# Nanobody design against a TorD/DmsD family chaperone

The target is a TorD/DmsD family molecular chaperone from Adlercreutzia equolifaciens.

Target sequence: MEDSKKTASCPSDVEAQVAELEQAHVMMSLVGFALSAEPEEQLVKSLVGEDLWHELPYGGARRECVWGADRLNRWQLKARINSPADETTCLREEWFRSLAGPTVPLAPPWESVYREAGNRLFTDSTREVRAAFRAHGLEFEKKNREPDDHIGLMLSFLAVLAGREAEAVEAGDEETARSLQKDQADFIDNHVLTFVDEWAAAMAEKSDSDFYAGMALLACGLVKERRAQLEEELSDSEDAGATSGADGECCKEAVSCAC

Starting nanobody, numbered sequentially along the chain: EVQLVESGGGLVQAGGSLRLSCAASGRTDRIVIMGWFRQAPGKERTFVARIFILFGETYYADSVKGRFTISRDNAKNTVYLQMNSLKPEDTAIYYCAARPLSQLKGAEDYWGQGTQVTVSS

Co-folded model of the target and the binder:
């Protein structure tokens, strides 16, 4: 029998899922890098010329992503007037002031700063985050010797896991994909959603940087979109166990196949 | 617009090695994903390897893990596929693909013309 993907005009469920995971990976990697690393001229050149902020490839319907994209579009319009070297200098000053120090940053990017104020949730967030990285064989290089519970490193971690999930999905390895989906959801719930709203609000309210306020709002929205996507993926995994993984059945029922 | 040119294909005996190259030209400064796909005679094109350009993270089809390595040369906008321990079932036309950031949402790739790899027994 001819497979149903030739009679339907939409991509297979696997292809659509891999594409969305690739989109999540790229966006979380980009934002994670922008937050965790001192800006360099190559970053400015790459982002100034892109028409990315008018139509985000991932998370665009999320309110925080809309707000972040608006700030980043405003940054981009201003940045085009400056030389790349001058803009890089401005971003470095903003990054140090907002995120890195040497004094207390305007919006500290570490979970532990926010969780230590909450008695009912007291845990060693830095140790827990490092353990999560180690469970997946990951250890991120940190240019500024920062604790592992940095939001930028957390986004990088989630990006790597999204890429590994795409690999598992493409291979038809449902058990590995489900395990990765659970680990991503648990990490977001236990370590990111605990503070990301407060951190992003602090950045948007206290920082004079359209770039870093935009990146913080975008980080918040991307994580929330990823969490919603994971909820659907985990629900589909339970249904796939009951209904088999035949992609034709998903296309017949799912409105999302209306690509 | 991006143009991709593959090279390095050829005839090799089983157990041998080849290195494919994919040179990107045109508006390459915003490519975020590059990869290799292959198409054996009478079969559909299948995924071989993927590299995410920002951090160089790599992923492979199960059939090639441990034997093939994807890598990049950022200075030349070139991606390589080192193929070791080649088997007759690796015989295919190998295609390079690239996705710029602007096409990430649509998941649309630019494709090369392909290069033939033939592995003899």
């Amino acid at each position: 029998m001819e497979d149903s993907k030739k009679t339907a005009s939409c991509p297979s469920d696997v292809e659509a899922q891999v594409a969305e995971l690739e989109q999540a990976h790229v966006m979380m990697s980009l934002v994670g890098f922008a937050l965790s690393a001192e800006p360099e001229e190559q970053l400015v050149k790459s982002l100034v010329g892109e028409d990315l902020w008018h139509e985000l490839p991932y998370g665009g319907a999320r309110r925080e992503c809309v707000w972040g994209a608006d700030r980043l579009n405003r940054w981009q319009l201003k940045a085009r007037i400056n030389s790349p070297a001058d803009e890089t200098t401005c971003l470095r000053e903003e990054w140090f002031r907002s995120l890195a120090g040497p004094t207390v940053p305007l919006a500290p990017p570490w979970e532990s700063v926010y969780r230590e104020a909450g008695n009912r949730l007291f845990t060693d967030s830095t140790r827990e985050v490092r353990a999560a990285f180690r469970a997946h064989g990951l250890e991120f290089e940190k240019k500024n010797r920062e604790p592992d519970d940095h939001i930028g490193l957390m986004l990088s971690f989630l990006a790597v896991l999204a890429g590994r999930e795409a690999e598992a999905v493409e291979a038809g390895d449902e058990e590995t994909a489900r395990s990765l989906q659970k680990d991503q959801a648990d990490f977001i719930d236990n370590h990111v959603l605990t503070f990301v709203d407060e951190w992003a609000a602090a950045m948007a309210e206290k920082s004079d940087s359209d770039f870093y306020a935009g990146m913080a709002l975008l980080a918040c929205g991307l994580v929330k979109e990823r969490r919603a996507q994971l909820e659907e993926e985990l629900s589909d995994s339970e249904d796939a166990g009951a209904t088999s993984g035949a992609d034709g059945e998903c296309c017949k029922e799912a409105v999302s196949c209306a690509c | 617009e991006v143009q991709l040119v593959e090279s390095g294909g050829g005839l090799v005996q089983a157990g041998g090695s080849l290195r494919l190259s994919c040179a990107a030209s045109g508006r390459t400064d915003r490519i975020v994903i590059m990869g290799w796909f292959r198409q054996a005679p009478g079969k559909e094109r299948t995924f071989v390897a993927r590299i995410f350009i920002l951090f160089g993270e790599t992923y492979y089809a199960d059939s090639v893990k441990g034997r093939f390595t994807i890598s990049r040369d950022n200075a030349k906008n070139t991606v390589y596929l080192q193929m070791n321990s080649l088997k007759p079932e690796d015989t295919a036309i190998y295609y390079c693909a690239a996705r710029p950031l602007s096409q990430l949402k649509g998941a649309e790739d630019y494709w090369g013309q392909g290069t033939q790899v033939t592995v003899s027994s």

Every structure and binding effect described here is a prediction, and none has been measured.

## 1. R30→V

This CDR1 swap leaves computed binding about level, so the starting nanobody remains the working design. Arginine forms a salt bridge with target E50 and hydrogen-bonds to the backbone of target S46 and G49. Valine rests against S46 and E50 and hydrogen-bonds to E50 through its own backbone. The charge appears dispensable, perhaps because exposed salt bridges gain little over contact with water.

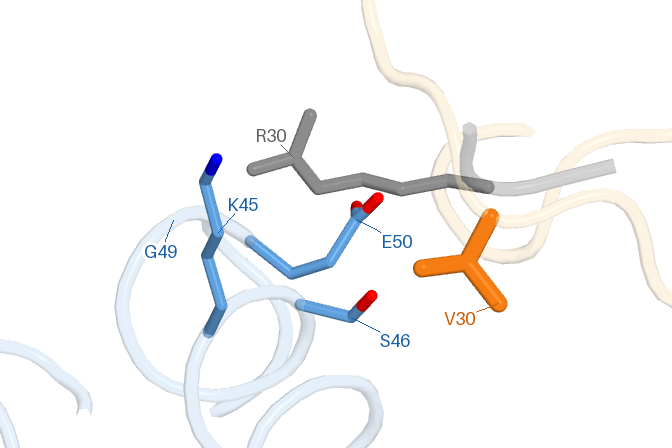
R30→V near target S46, G49 and E50, with the old side chain gray, the new one orange and target residues blue. Each close-up shows one of several predicted models, with close polar atoms joined by dashes; the text counts only contacts that most of the models share.

## 2. L101→V + K105→L

The pair scores far below the working design and is dropped. In CDR3, L101 lies against target E50 and L52, while K105 touches target P57, pairs with E55 and makes a backbone hydrogen bond to Q23. The variant cannot be placed reliably. Shorter reach at 101 or lost charge at 105 could be responsible.

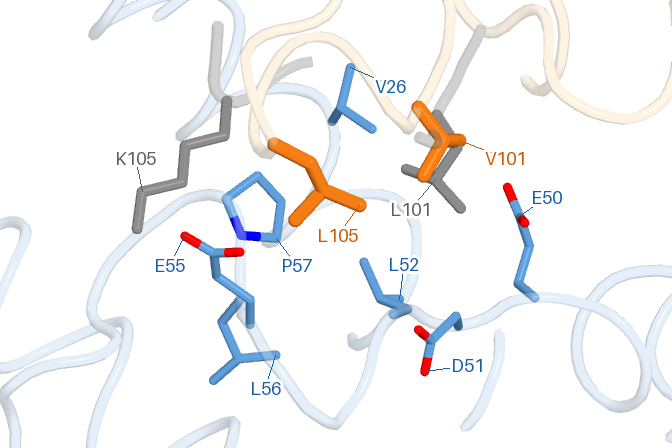
L101→V + K105→L overlaid on the earlier pose, near target E50, L52, E55 and P57.

## 3. L104→Y

The calculation strongly disfavors this CDR3 swap. Leucine nestles among target Q23, V26 and P57, with its backbone hydrogen-bonded to Q23. Tyrosine yields no dependable model of the complex, possibly because its long, rigid ring is too large for the space. Leucine stays.

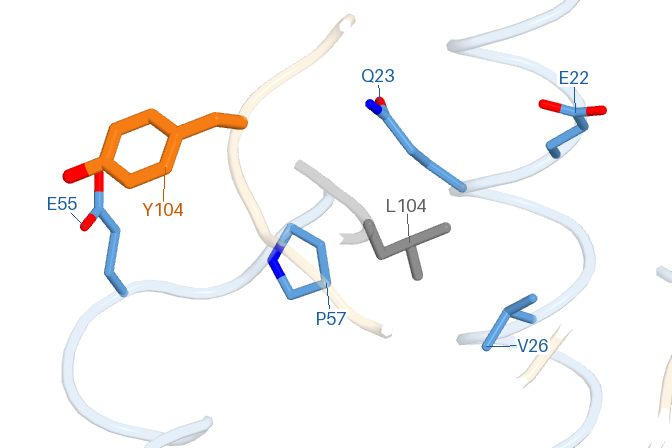
L104→Y overlaid on the earlier pose, near target Q23, V26 and P57.

## 4. L101→W

Computed binding goes up sharply, and this variant becomes the working design. Where leucine meets target E50 and L52, tryptophan spreads across M27, L30, L52 and P57 and hydrogen-bonds to the L52 backbone. Its broad indole ring probably covers a nonpolar patch that leucine leaves partly open. The pose also shifts, moving binder R30 away from target G49 and toward L52.

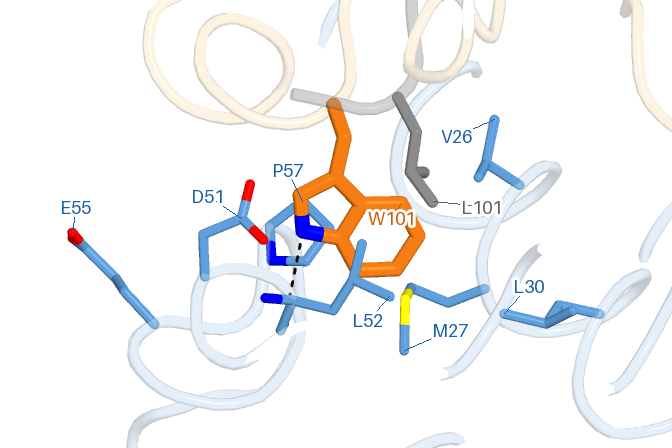
L101→W beside target M27, L30, L52 and P57.

## 5. R30→S + F55→L

Together these come out ahead in the prediction, and both are carried forward. In CDR1, serine gives up arginine's current salt bridge with target D51 and contact with L52, and only grazes E50. In CDR2, leucine keeps phenylalanine's contact with target S29 but not with F33.

The pose moves again. Binder R27 pairs with target E50, binder E57 meets target V160, and W101 reaches target V26 while losing M27, P57 and its hydrogen bond to L52. Smaller side chains may let the nanobody settle better, but neither swap can be credited alone.

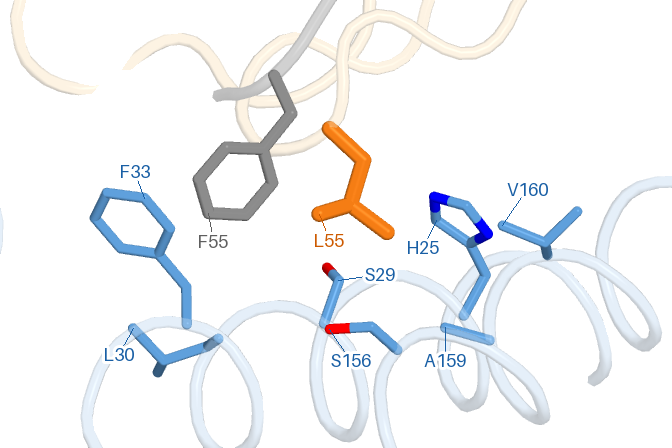
F55→L near target S29, F33 and S156.

## 6. R50→K + K105→V

The predicted effect is strongly negative, and neither swap is kept. Binder R50, in CDR2, bridges target E22 and E170, whereas lysine pairs only with E22. Valine at 105 loses the salt bridge to target E55 and the backbone hydrogen bond to Q23. Binder F47 also parts from target E170, and L104 no longer nestles against Q23. Weaker pairing with the acidic surface is a plausible cause, though each swap's share is unknown.

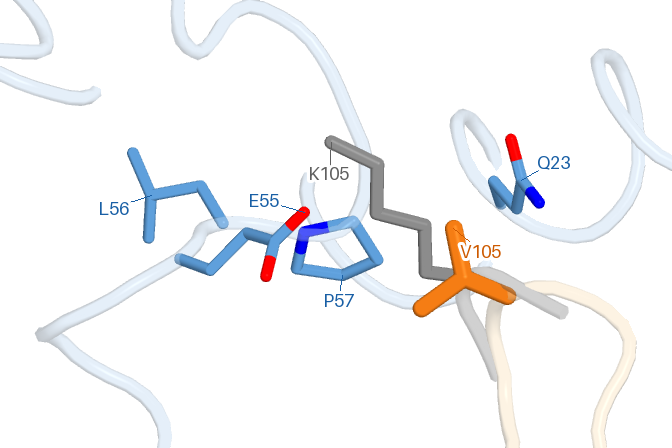
K105→V near target Q23, E55 and P57.

## 7. F52→S + S102→N

This variant falls far behind in the prediction and is set aside. Binder F52, in CDR2, sits against target E22, H25 and V26, while S102 in CDR3 merely brushes target E50. No reliable pose emerges after the swaps. Removing the ring is the likelier cause, though this step does not isolate it.

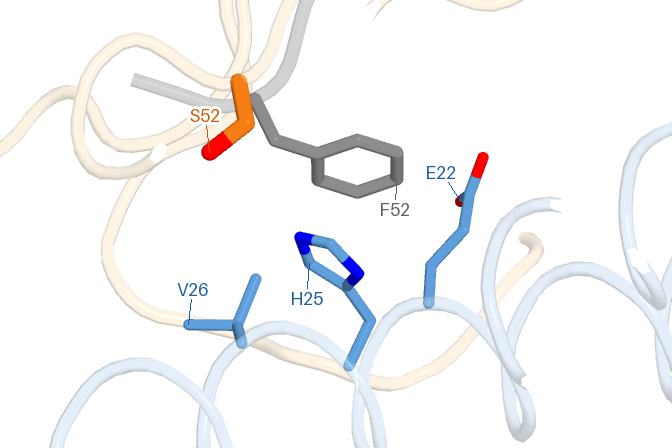
F52→S overlaid on the earlier pose, near target E22, H25 and V26.

## 8. F52→H

Histidine scores far below phenylalanine, which stays. The new residue keeps a flat ring, yet the calculation finds no convincing placement for the nanobody. Histidine is smaller and more polar, so the surface formed by target E22, H25 and V26 seems to need a full-sized hydrophobic ring.

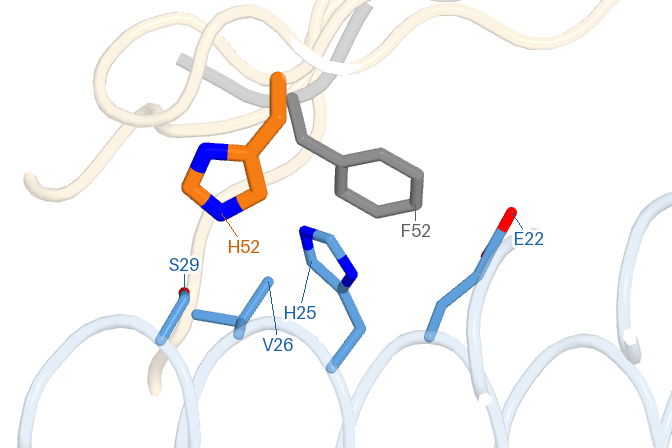
F52→H overlaid on the earlier pose, near target E22, H25, V26 and S29.

## 9. I33→L

Computed binding goes down with this CDR1 swap, so it is dropped. Isoleucine touches target V26, while leucine loses that contact and only skims E22. Binder R50 also sits less snugly against E22. Since the two side chains are isomers, shape probably matters, with isoleucine's branch near the backbone putting bulk where it is useful.

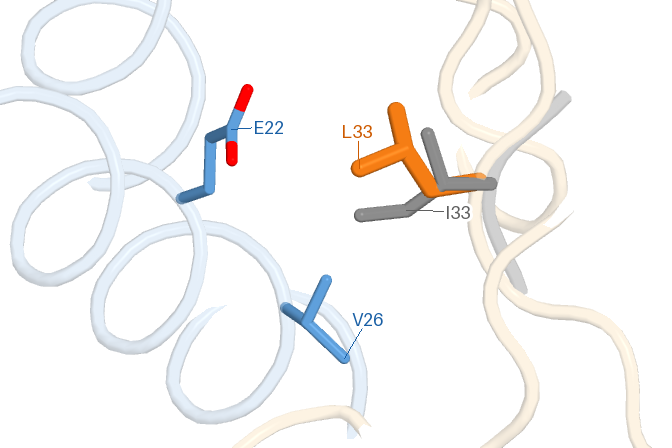
I33→L near target E22 and V26.

## 10. E57→P

Proline at this CDR2 position is heavily disfavored by the calculation and is not retained. Glutamate lies along target H25 and V160, but the variant has no trustworthy pose. Proline removes both the carboxylate and the backbone NH and restricts the chain, which may disturb the neighboring CDR2 contacts.

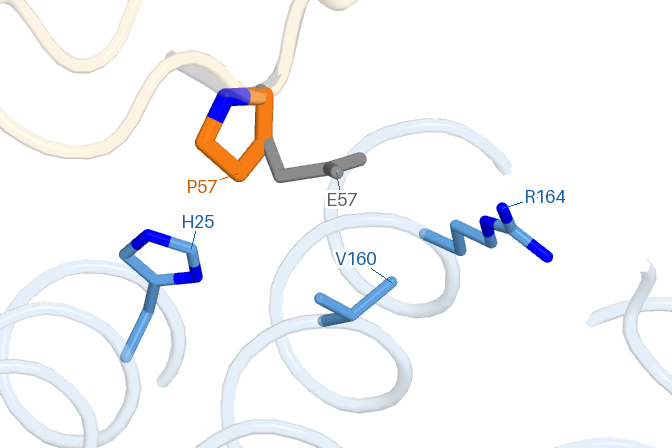
E57→P overlaid on the earlier pose, near target H25, V160 and R164.

## 11. R50→N

The predicted effect is large and negative, so arginine remains. Its salt bridges to target E22 and E170 are beyond a short, neutral asparagine, and the modelled placement becomes uncertain. Together with the lysine variant in step 6, this suggests that the site needs both the charge and the broad reach of a guanidinium group.

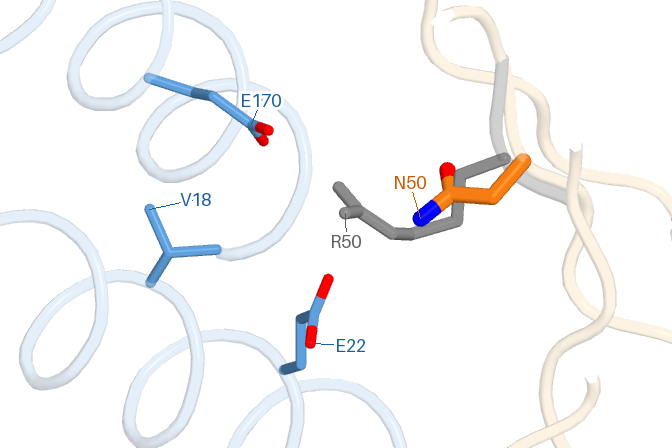
R50→N overlaid on the earlier pose, near target V18, E22 and E170.

## 12. D29→Y

This CDR1 variant scores about the same as the working design and is not adopted. Tyrosine preserves the backbone hydrogen bond to target S46 and adds contact with Q42 and K45. Extra contact with these polar residues at the rim apparently offers little net benefit.

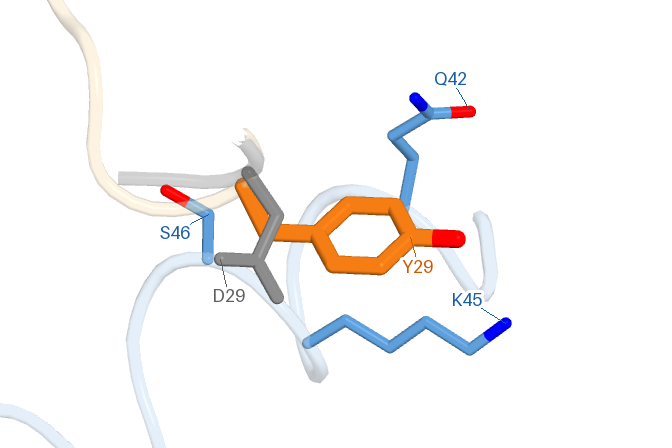
D29→Y beside target Q42, K45 and S46.

## 13. L55→T

Threonine comes out behind in the prediction, leaving leucine in place. Binder L55 rests on target S29, whereas threonine makes only glancing contact with S29 and H25. Although a reduction from phenylalanine was accepted in step 5, threonine may be too short or too polar here.

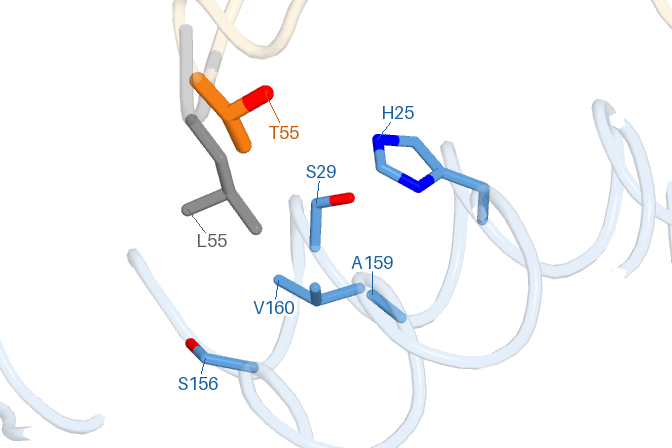
L55→T near target H25, S29 and S156.

## 14. R99→K

The calculation disfavors this CDR3 swap, and it is discarded. Arginine forms a salt bridge with target E22, which lysine hardly reaches. Further along the loop, L104 sits less closely against target Q23, and K105 loses its hydrogen bond to Q23 and its close fit against target E55. Charge alone seems insufficient, and arginine's reach may help position the whole loop.

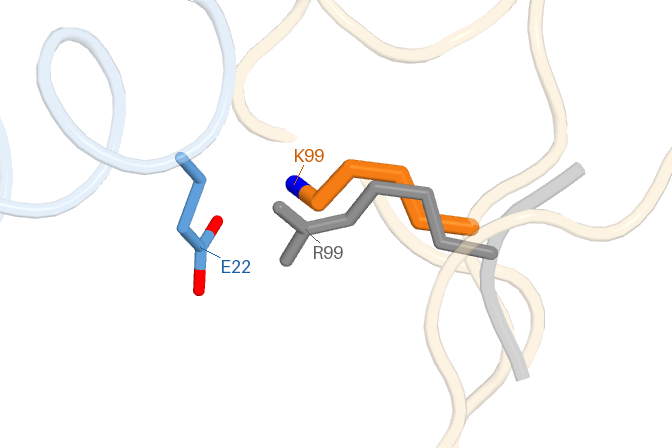
R99→K near target E22.

## 15. S30→A + F52→M

Computed binding drops steeply, and the pair is not carried forward. Alanine, like serine, only brushes target E50. Methionine keeps contact with target H25 but loses E22 and V26. The contacts and step 8 point to position 52, where a flexible chain seems a poor substitute for a phenyl ring, although methionine is not tested alone.

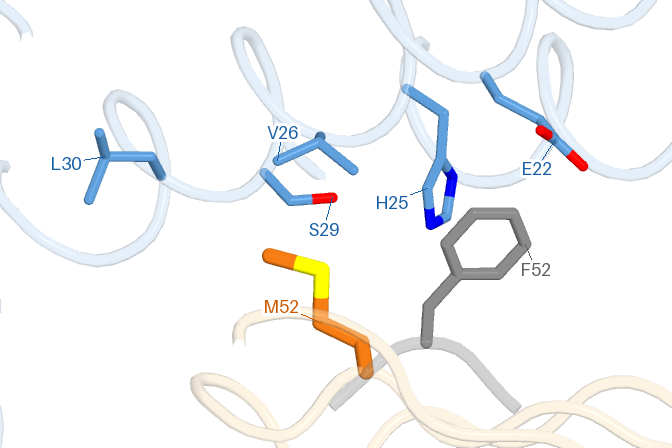
F52→M near target E22, H25 and V26.

## 16. R99→Y

Tyrosine scores far below arginine and is dropped. It cannot form the salt bridge with target E22, and the complex has no dependable pose. Lysine at least keeps the charge and costs less in the prediction, consistent with a need for a long, positive side chain.

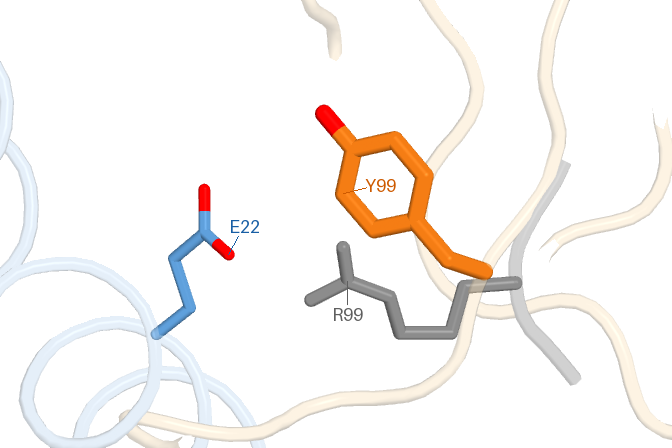
R99→Y overlaid on the earlier pose, near target E22.

## 17. E57→D

The predicted effect is positive, and the swap joins the working design. Glutamate lies against target H25 and V160, while aspartate forms a hydrogen bond to H25. Being one carbon shorter probably places the carboxylate at a better distance from the histidine, with less flexibility to lose on binding.

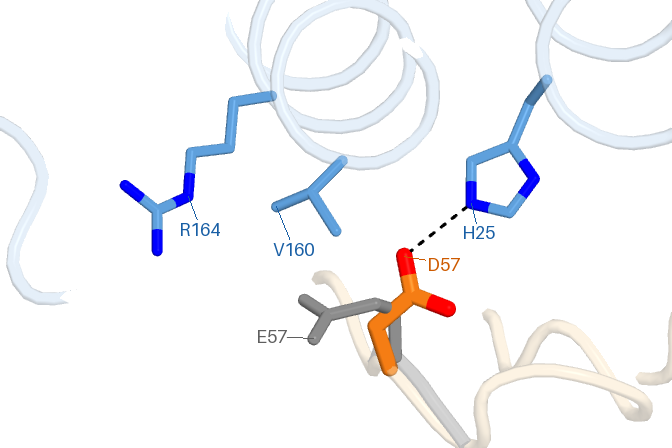
E57→D near target H25, V160 and R164.

## The final design and what the target wants

The best design carries R30→S + F55→L + E57→D + L101→W and scores far above the starting nanobody, with a confidently predicted interface.

Final sequence: EVQLVESGGGLVQAGGSLRLSCAASGRTDSIVIMGWFRQAPGKERTFVARIFILLGDTYYADSVKGRFTISRDNAKNTVYLQMNSLKPEDTAIYYCAARPWSQLKGAEDYWGQGTQVTVSS

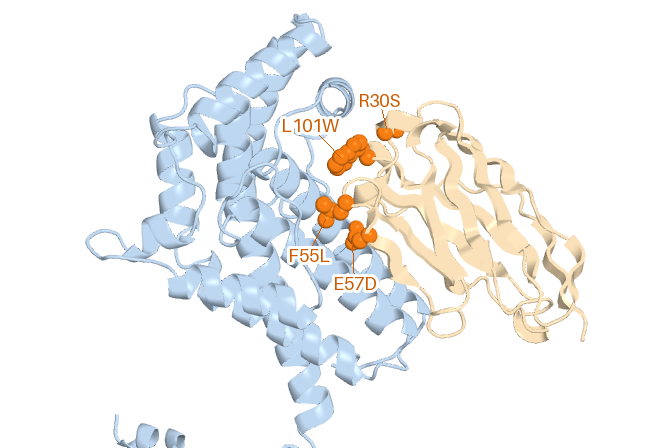
The final complex, with the target pale blue, the binder pale orange and side chains that differ from the start shown as orange spheres.

The predictions favor closely fitted hydrophobic side chains around target V26. On the binder, that means phenylalanine at 52, isoleucine at 33, leucine at 104 and tryptophan at 101, which finally covers target V26, L30, E50 and L52 and hydrogen-bonds to S46. Leucine suits binder position 55, beside target S29 and S156.

For the acidic surface, the predictions favor arginine at binder 50, spanning target E22 and E170, and at 99, facing E22. Binder K105 pairs with target E55 and is worth keeping, though it is never changed alone. Aspartate at binder 57 suits target H25. Binder Y59, Y60 and K65 also meet the target around E167 but are untested.

Binder positions 29 and 30 appear tolerant. The swaps to avoid, by these predictions, are those that replace the F52 ring or the arginines at 50 and 99, or that put tyrosine at 104, proline at 57, threonine at 55 or leucine at 33.